Interviewer: The chemical problem here is a mixed surface. The target offers greasy side chains on its strands, a helix with a tryptophan, an acid and several threonines, and a loop with another acid. A binder has to satisfy all of that with one face. The target is [Ribosomal protein bS18]-alanine N-acetyltransferase from Pseudomonadota, possibly just one domain of it.
Target sequence: MKIRLGLARAAEVPKVAAMARSLVEHGLPHTWDEQRLSRCLANSDYVVLVARDGKRVAGFAVMEFLEHRAHLSLMAVDAAFQGHGVGRALLRWLEETARTAGTFLIHLEVRAGNVDARKFYERVGFIEAGRRRRYYAGGEDAVRMARNIAVA
The starting binder is a 92-residue minibinder.
Starting binder sequence: MSFSAEAEFLDIADSSISSVVPRILGVLDRMVQGGEPNAPVRQVLQELKRAFKDISKEEFLQRFGKHLKKQKGFNPRQQRRIVVLLSALLDQ
How does it meet the surface?

Designer: With two helices. On the binder's helix 3, E58 pairs with the target's R99 but also sits near E96, a like charge, while L61 rests against T100. On helix 4, R77 and R80 pair with the target's D45, V84 lies against L7, V47 and T97, and S87 and D91 both hydrogen-bond near W93. Keep in mind that every structure and every outcome we discuss is a model's computed estimate; nothing has been measured at the bench.

Interviewer: Round one is S87N, on helix 4. The serine touches W93 and hydrogen-bonds to T97. Does a longer polar side chain change anything?

Designer: It comes out level with the reference in the prediction, so the reference stays as it is. N87 keeps both the contact with W93 and the hydrogen bond to T97. Serine and asparagine are both small, polar and uncharged, which probably explains why so little changes.

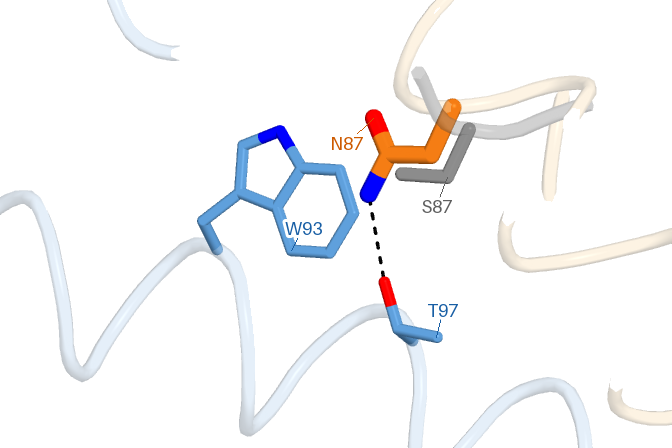
S87N beside the target's W93 and T97, with the old side chain in gray, the new one in orange and the target's residues in blue. Each close-up shows one of several predicted models, with close polar atoms joined by dashes; a bond that most other predictions lack is treated as absent in the text.

Interviewer: Next is L85M, also on helix 4, where the leucine only grazes the target's L7. What happens?

Designer: The swap underperforms the reference in silico, by a plain margin, and is dropped. M85 grazes L7 just as the leucine did, so the contacts don't account for the loss.

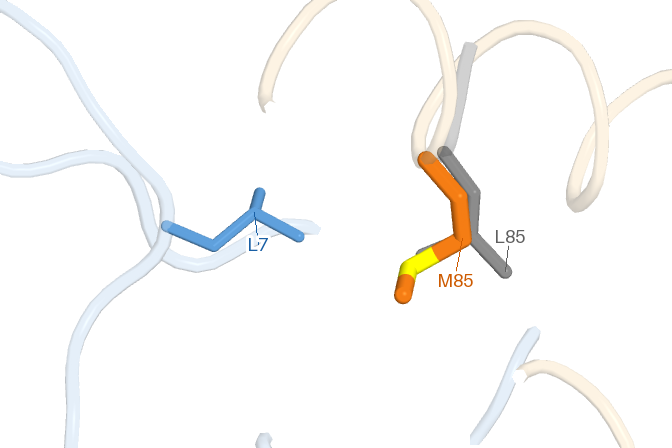
L85M near the target's L7.

Interviewer: The third round is V84I. This valine sits in the greasy part of the site, against L7, V47 and T97. Is there room for one more carbon?

Designer: Predicted affinity falls, plainly though not drastically, and valine stays. I84 still touches V47 and T97 and picks up F65, but it loses L7. The likely reason is size: the bulkier side chain seems to trade one greasy contact for another without profit.

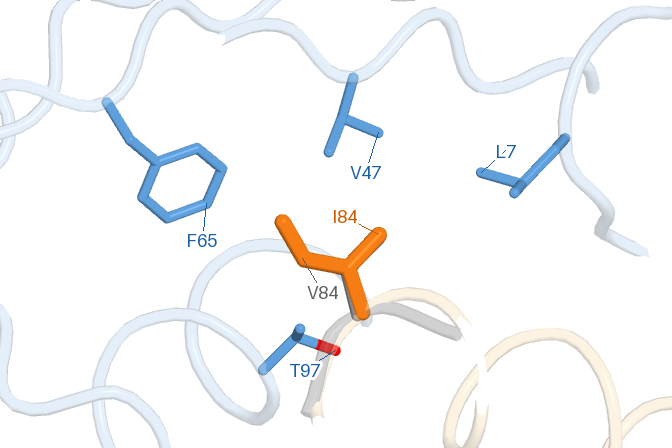
V84I against the target's L7, V47, F65 and T97.

Interviewer: Round four changes three positions at once: E58A, V83F and V84A. That removes a charge, adds an aromatic ring beside T100 and shrinks the central valine. How does the set fare?

Designer: It is predicted to impair binding badly, and the reference is unchanged. The model no longer places this variant on the target with any confidence, so there are no new contacts to read. E58's pairing with R99 and V84's greasy contacts are both at stake, but with three swaps made together, none can be singled out.

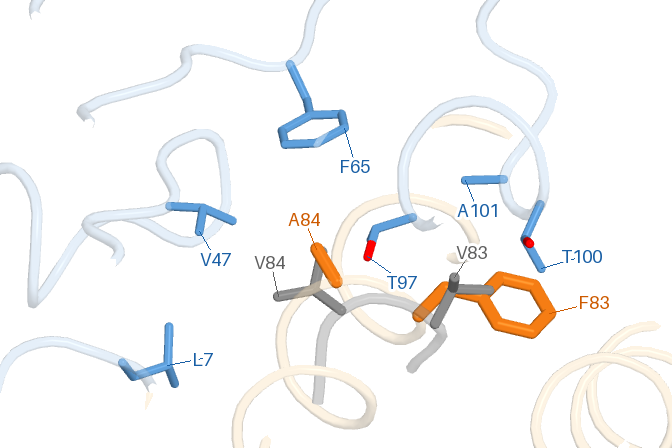
V84A and V83F, drawn with the target's L7, V47, F65, T97, T100 and A101.

Interviewer: Now R77E. R77 forms a salt bridge with the target's D45 and a hydrogen bond to S44. What does reversing its charge do?

Designer: There is a large predicted loss, and R77 stays. The docked arrangement becomes unreliable in the model. The probable cause is simple: glutamate would put a negative charge where the arginine was pairing with the negative D45.

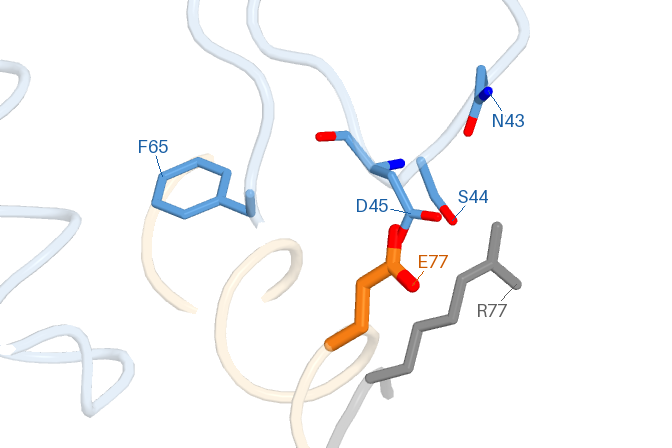
R77E, laid onto the earlier design's pose, near the target's N43, S44, D45 and F65.

Interviewer: Round six goes to the far end of helix 4 with D91S. The aspartate hydrogen-bonds to W93. Can a shorter, neutral residue do the same job?

Designer: Yes, and the swap outperforms the reference in silico, so S91 is carried forward. The hydrogen bond to W93 is still there. That suggests the negative charge wasn't needed at this position, though the listed contacts don't show where the gain comes from.

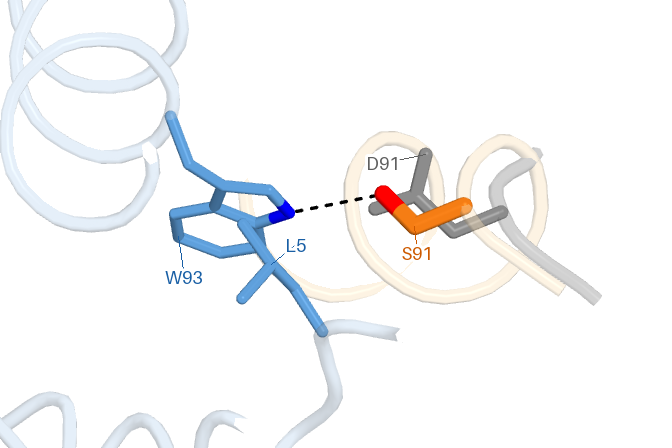
D91S near the target's L5 and W93.

Interviewer: With S91 in place, the next swap is V83Q. The valine rests against T100. Would a polar side chain suit a threonine better?

Designer: Not according to the model: V83Q comes out far behind, and the complex loses its confident placement. V83 goes back in. Glutamine is larger and polar, and this spot seems to want a compact, greasy side chain despite the threonine's hydroxyl.

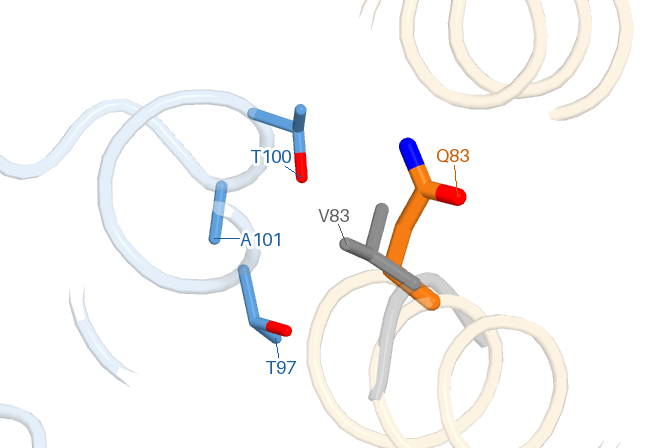
V83Q near the target's T97, T100 and A101.

Interviewer: Round eight is R80E. R80 does two things at once, pairing with D45 and lying against F65 and A101. What if its charge is flipped?

Designer: Predicted affinity drops sharply, and again the model can't settle on a binding arrangement. R80 is kept. A negative side chain can't form the salt bridge with D45, which is probably part of the cause.

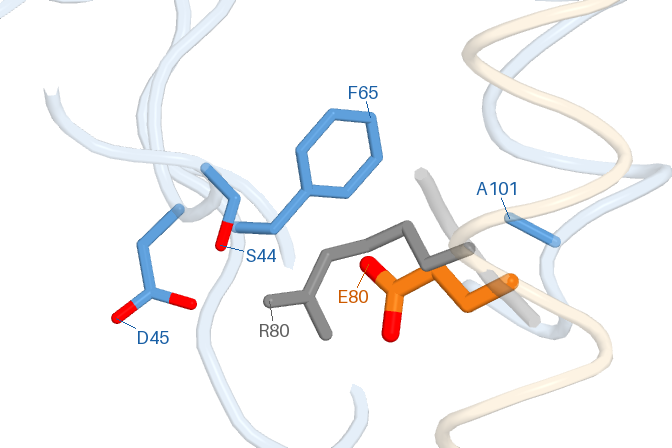
R80E, laid onto the earlier design's pose, near the target's S44, D45, F65 and A101.

Interviewer: Then R80K is the natural companion, because it keeps the positive charge. Does that rescue the position?

Designer: No, it underperforms by a wide margin too, and its placement is just as uncertain. So positive charge alone isn't enough at position 80. Arginine's larger head group, which also covers F65 and A101, may be what lysine fails to replace.

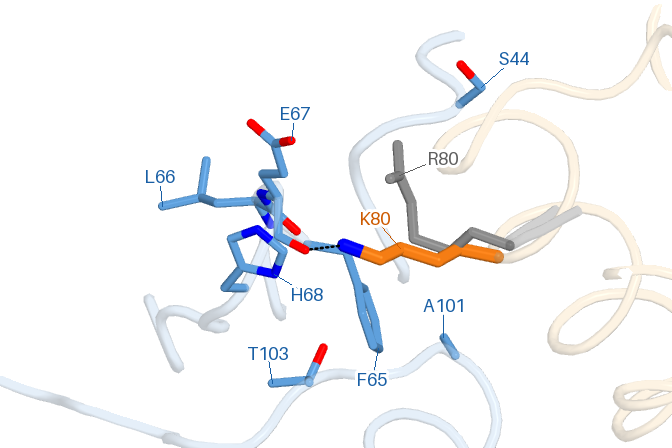
R80K, drawn with the target's F65, A101 and neighboring residues.

Interviewer: Round ten is another triple, all on helix 4: V84L, S87P and A88G. In the reference, V84 now touches F65 as well as L7, V47 and T97, S87 sits by W93 and T97, and A88 meets L7. What comes of it?

Designer: A heavy predicted loss, with no dependable pose, so all three are dropped. Proline and glycine both tend to disrupt helices, which makes them suspects in the middle of helix 4. Still, the swaps arrive together, and the round can't say which one does the harm.

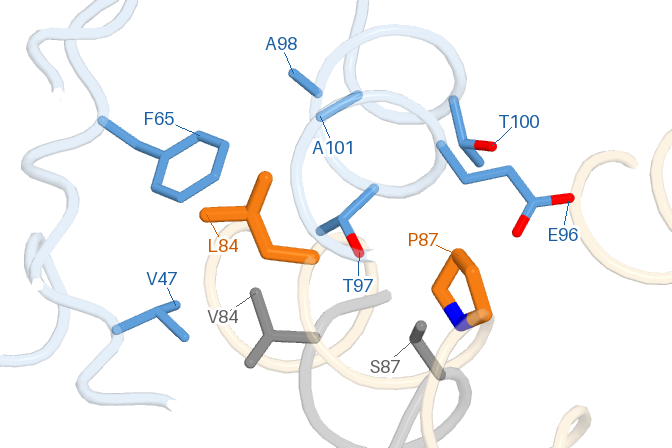
V84L and S87P, drawn with the target's V47, F65, E96, T97 and nearby helix residues.

Interviewer: The next round also combines three: E58L, L61N and R80N. Two charged residues become neutral, and a greasy one becomes polar. Does the interface survive?

Designer: It is predicted to fare far worse than the reference, and the model gives no trustworthy placement. Losing R80 fits the earlier failures of glutamate and lysine there, so it is a likely contributor. What E58L and L61N add can't be separated out.

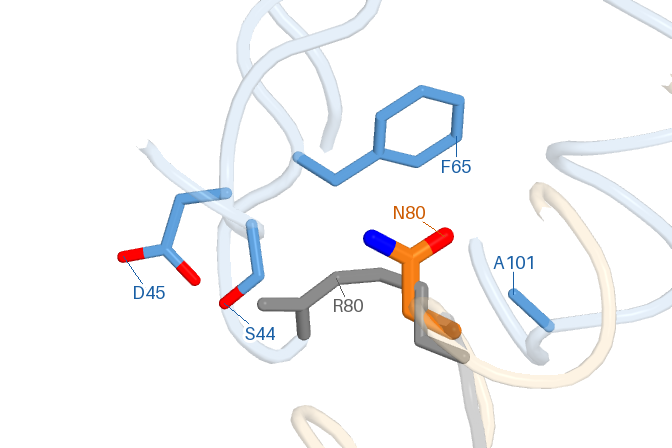
R80N near the target's S44, D45, F65 and A101.

Interviewer: Round twelve returns to position 84 by itself, with V84S. It is close to valine in size but polar. What does the model make of it?

Designer: The swap is predicted to impair binding severely, and the valine stays. Confidence in the docked pose is gone here as well. Since the surroundings include L7, V47 and F65, the likely fault is polarity: serine offers a hydroxyl where the target offers mostly grease.

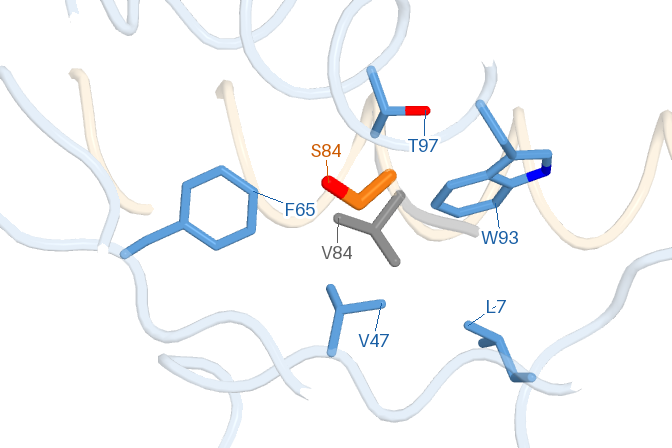
V84S, laid onto the earlier design's pose, near the target's L7, V47, F65, W93 and T97.

Interviewer: Round thirteen joins K57R, L61F and S87N. K57 already pairs with E96, L61 touches T100, and S87N is back after its first trial. How does the trio do?

Designer: It comes out ahead in the prediction, and all three enter the reference. R57 keeps the salt bridge with E96 and lies against it, F61 reaches both E96 and T100, and N87 now hydrogen-bonds to W93, including its backbone, and to E96 and T97. Meanwhile E58 loses its contacts with E96 and R99. S87N made no difference alone in the starting design, so the gain may lean on the other two swaps or on the combination. The round doesn't separate them.

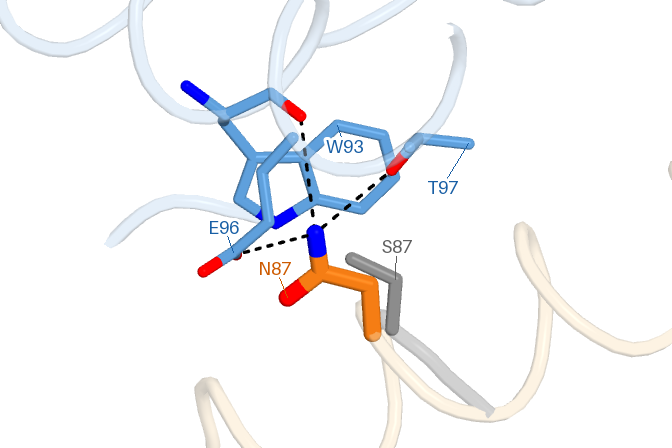
S87N near the target's W93, E96 and T97.

Interviewer: Next, Q79K on helix 4. The glutamine has no steady contact with the target. Can a positive charge there matter?

Designer: Predicted binding improves, and K79 joins the reference. The reason is hard to see, as the lysine only brushes A101. Elsewhere, R81 gains contact with S44 while V84 gives up T97, and neither shift clearly explains the gain.

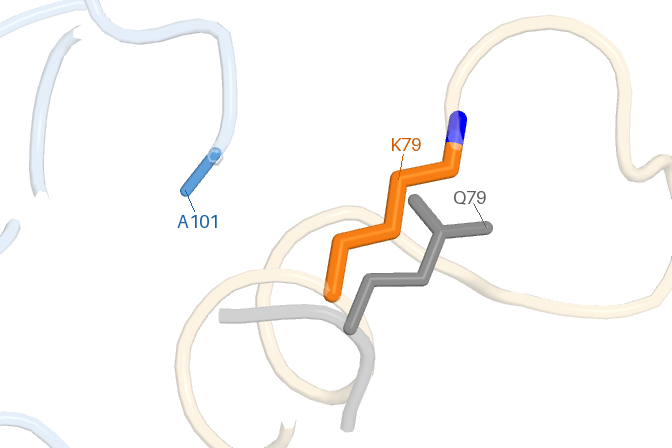
Q79K near the target's A101.

Interviewer: Round fifteen is F64Q, on helix 3, where the phenylalanine just grazes T100. Is it expendable?

Designer: Far from it: the predicted loss is large, and F64 is restored. Q64 has no steady contact with the target, but so slight a touch can hardly explain the size of the drop. The aromatic ring may matter more inside the binder than at the interface, though the contacts can't confirm that.

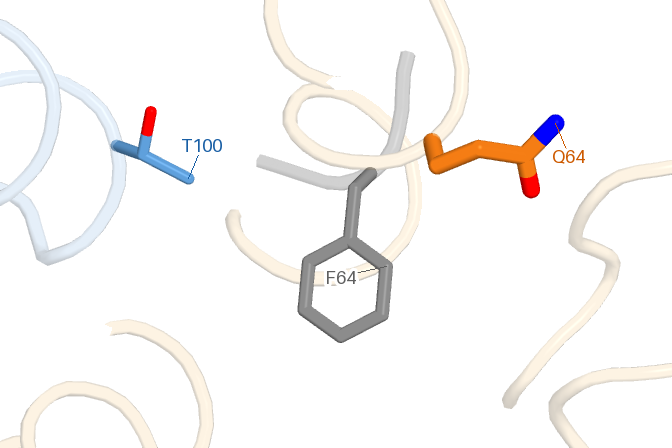
F64Q near the target's T100.

Interviewer: Now N87F. The asparagine hydrogen-bonds to W93, E96 and T97. Would an aromatic ring next to the tryptophan do better?

Designer: The reference stays well ahead in silico, so N87 remains. F87 does lie against W93, E96, T97 and T100, but all of the asparagine's hydrogen bonds go, and R57 loses its salt bridge with E96. More surface contact apparently doesn't repay the lost polar ones.

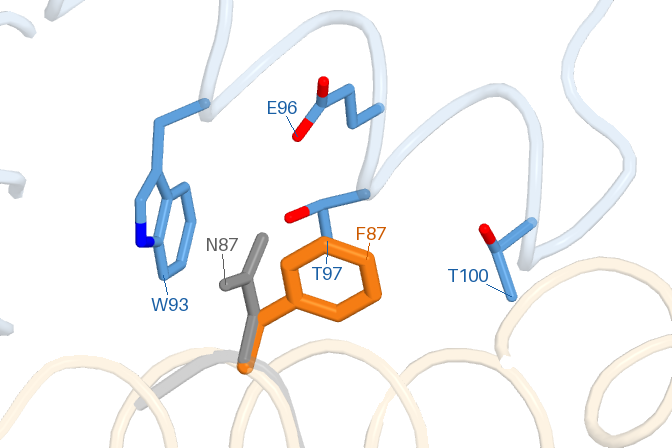
N87F near the target's W93, E96, T97 and T100.

Interviewer: Round seventeen tests that salt bridge directly with R57M. What if position 57 is long but uncharged?

Designer: Predicted affinity falls steeply, and the arginine is kept. M57 has no steady contact with the target, and N87 loses its hydrogen bond to E96 as well. A neutral side chain can't pair with the acid, which is the likeliest reason.

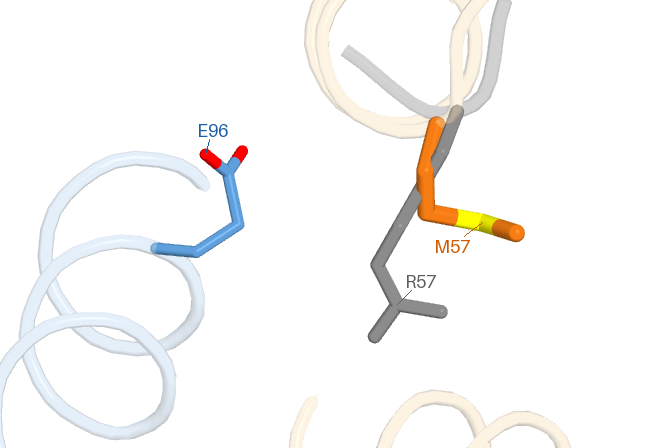
R57M near the target's E96.

Interviewer: And G65S, on helix 3? The glycine only skims T100, so a serine might add a hydrogen bond.

Designer: It does add one, to the backbone of T100, yet the swap still trails the reference by a plain margin, and G65 stays. V84 even regains T97. The contacts look richer, so they don't explain the loss.

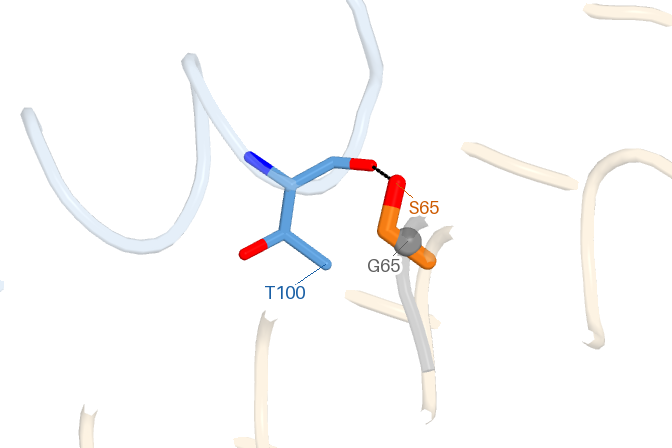
G65S near the target's T100.

Interviewer: Where does that leave the reference?

Designer: The best design is the one that stands after Q79K. It differs from the start by K57R, L61F, Q79K, S87N and D91S, and it is predicted to bind far better than the starting binder, with a confident modelled interface.
Final binder sequence: MSFSAEAEFLDIADSSISSVVPRILGVLDRMVQGGEPNAPVRQVLQELKRAFKDISREEFFQRFGKHLKKQKGFNPRQKRRIVVLLNALLSQ

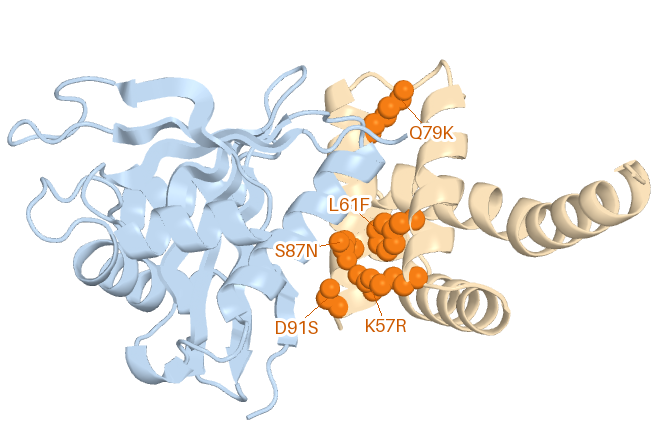
The whole final complex, with the target in pale blue, the binder in pale orange and the side chains that differ from the start as orange spheres.

Interviewer: So what does this target want from a binder?

Designer: The predictions favor arginines facing the loop acid D45. At position 80, lysine and glutamate each fail alone, so arginine itself seems to be needed; at 77, only the charge reversal is tested, and it fails. Facing the helix acid E96, they favor a positive charge at position 57, where methionine loses heavily.

Between those charges, the strand residues L7, V47 and F65 favor a valine at 84. Isoleucine is worse and serine much worse, while alanine and leucine fail only in company with other swaps. Position 83 favors a compact greasy residue over glutamine. Around W93, small neutral polar residues do well: asparagine at 87, where phenylalanine fails, and serine at 91. Phenylalanine at 61 and lysine at 79 belong to the best design, but the first arrives in a group and the second gains for unclear reasons.

What to avoid, on these predictions, is negative charge facing D45, polar residues in the valine positions, and trading the hydrogen bonds at 87 for bulk. F64, G65 and L85 are also best left alone, even though they hardly touch the target. An added contact is no guarantee of a better prediction.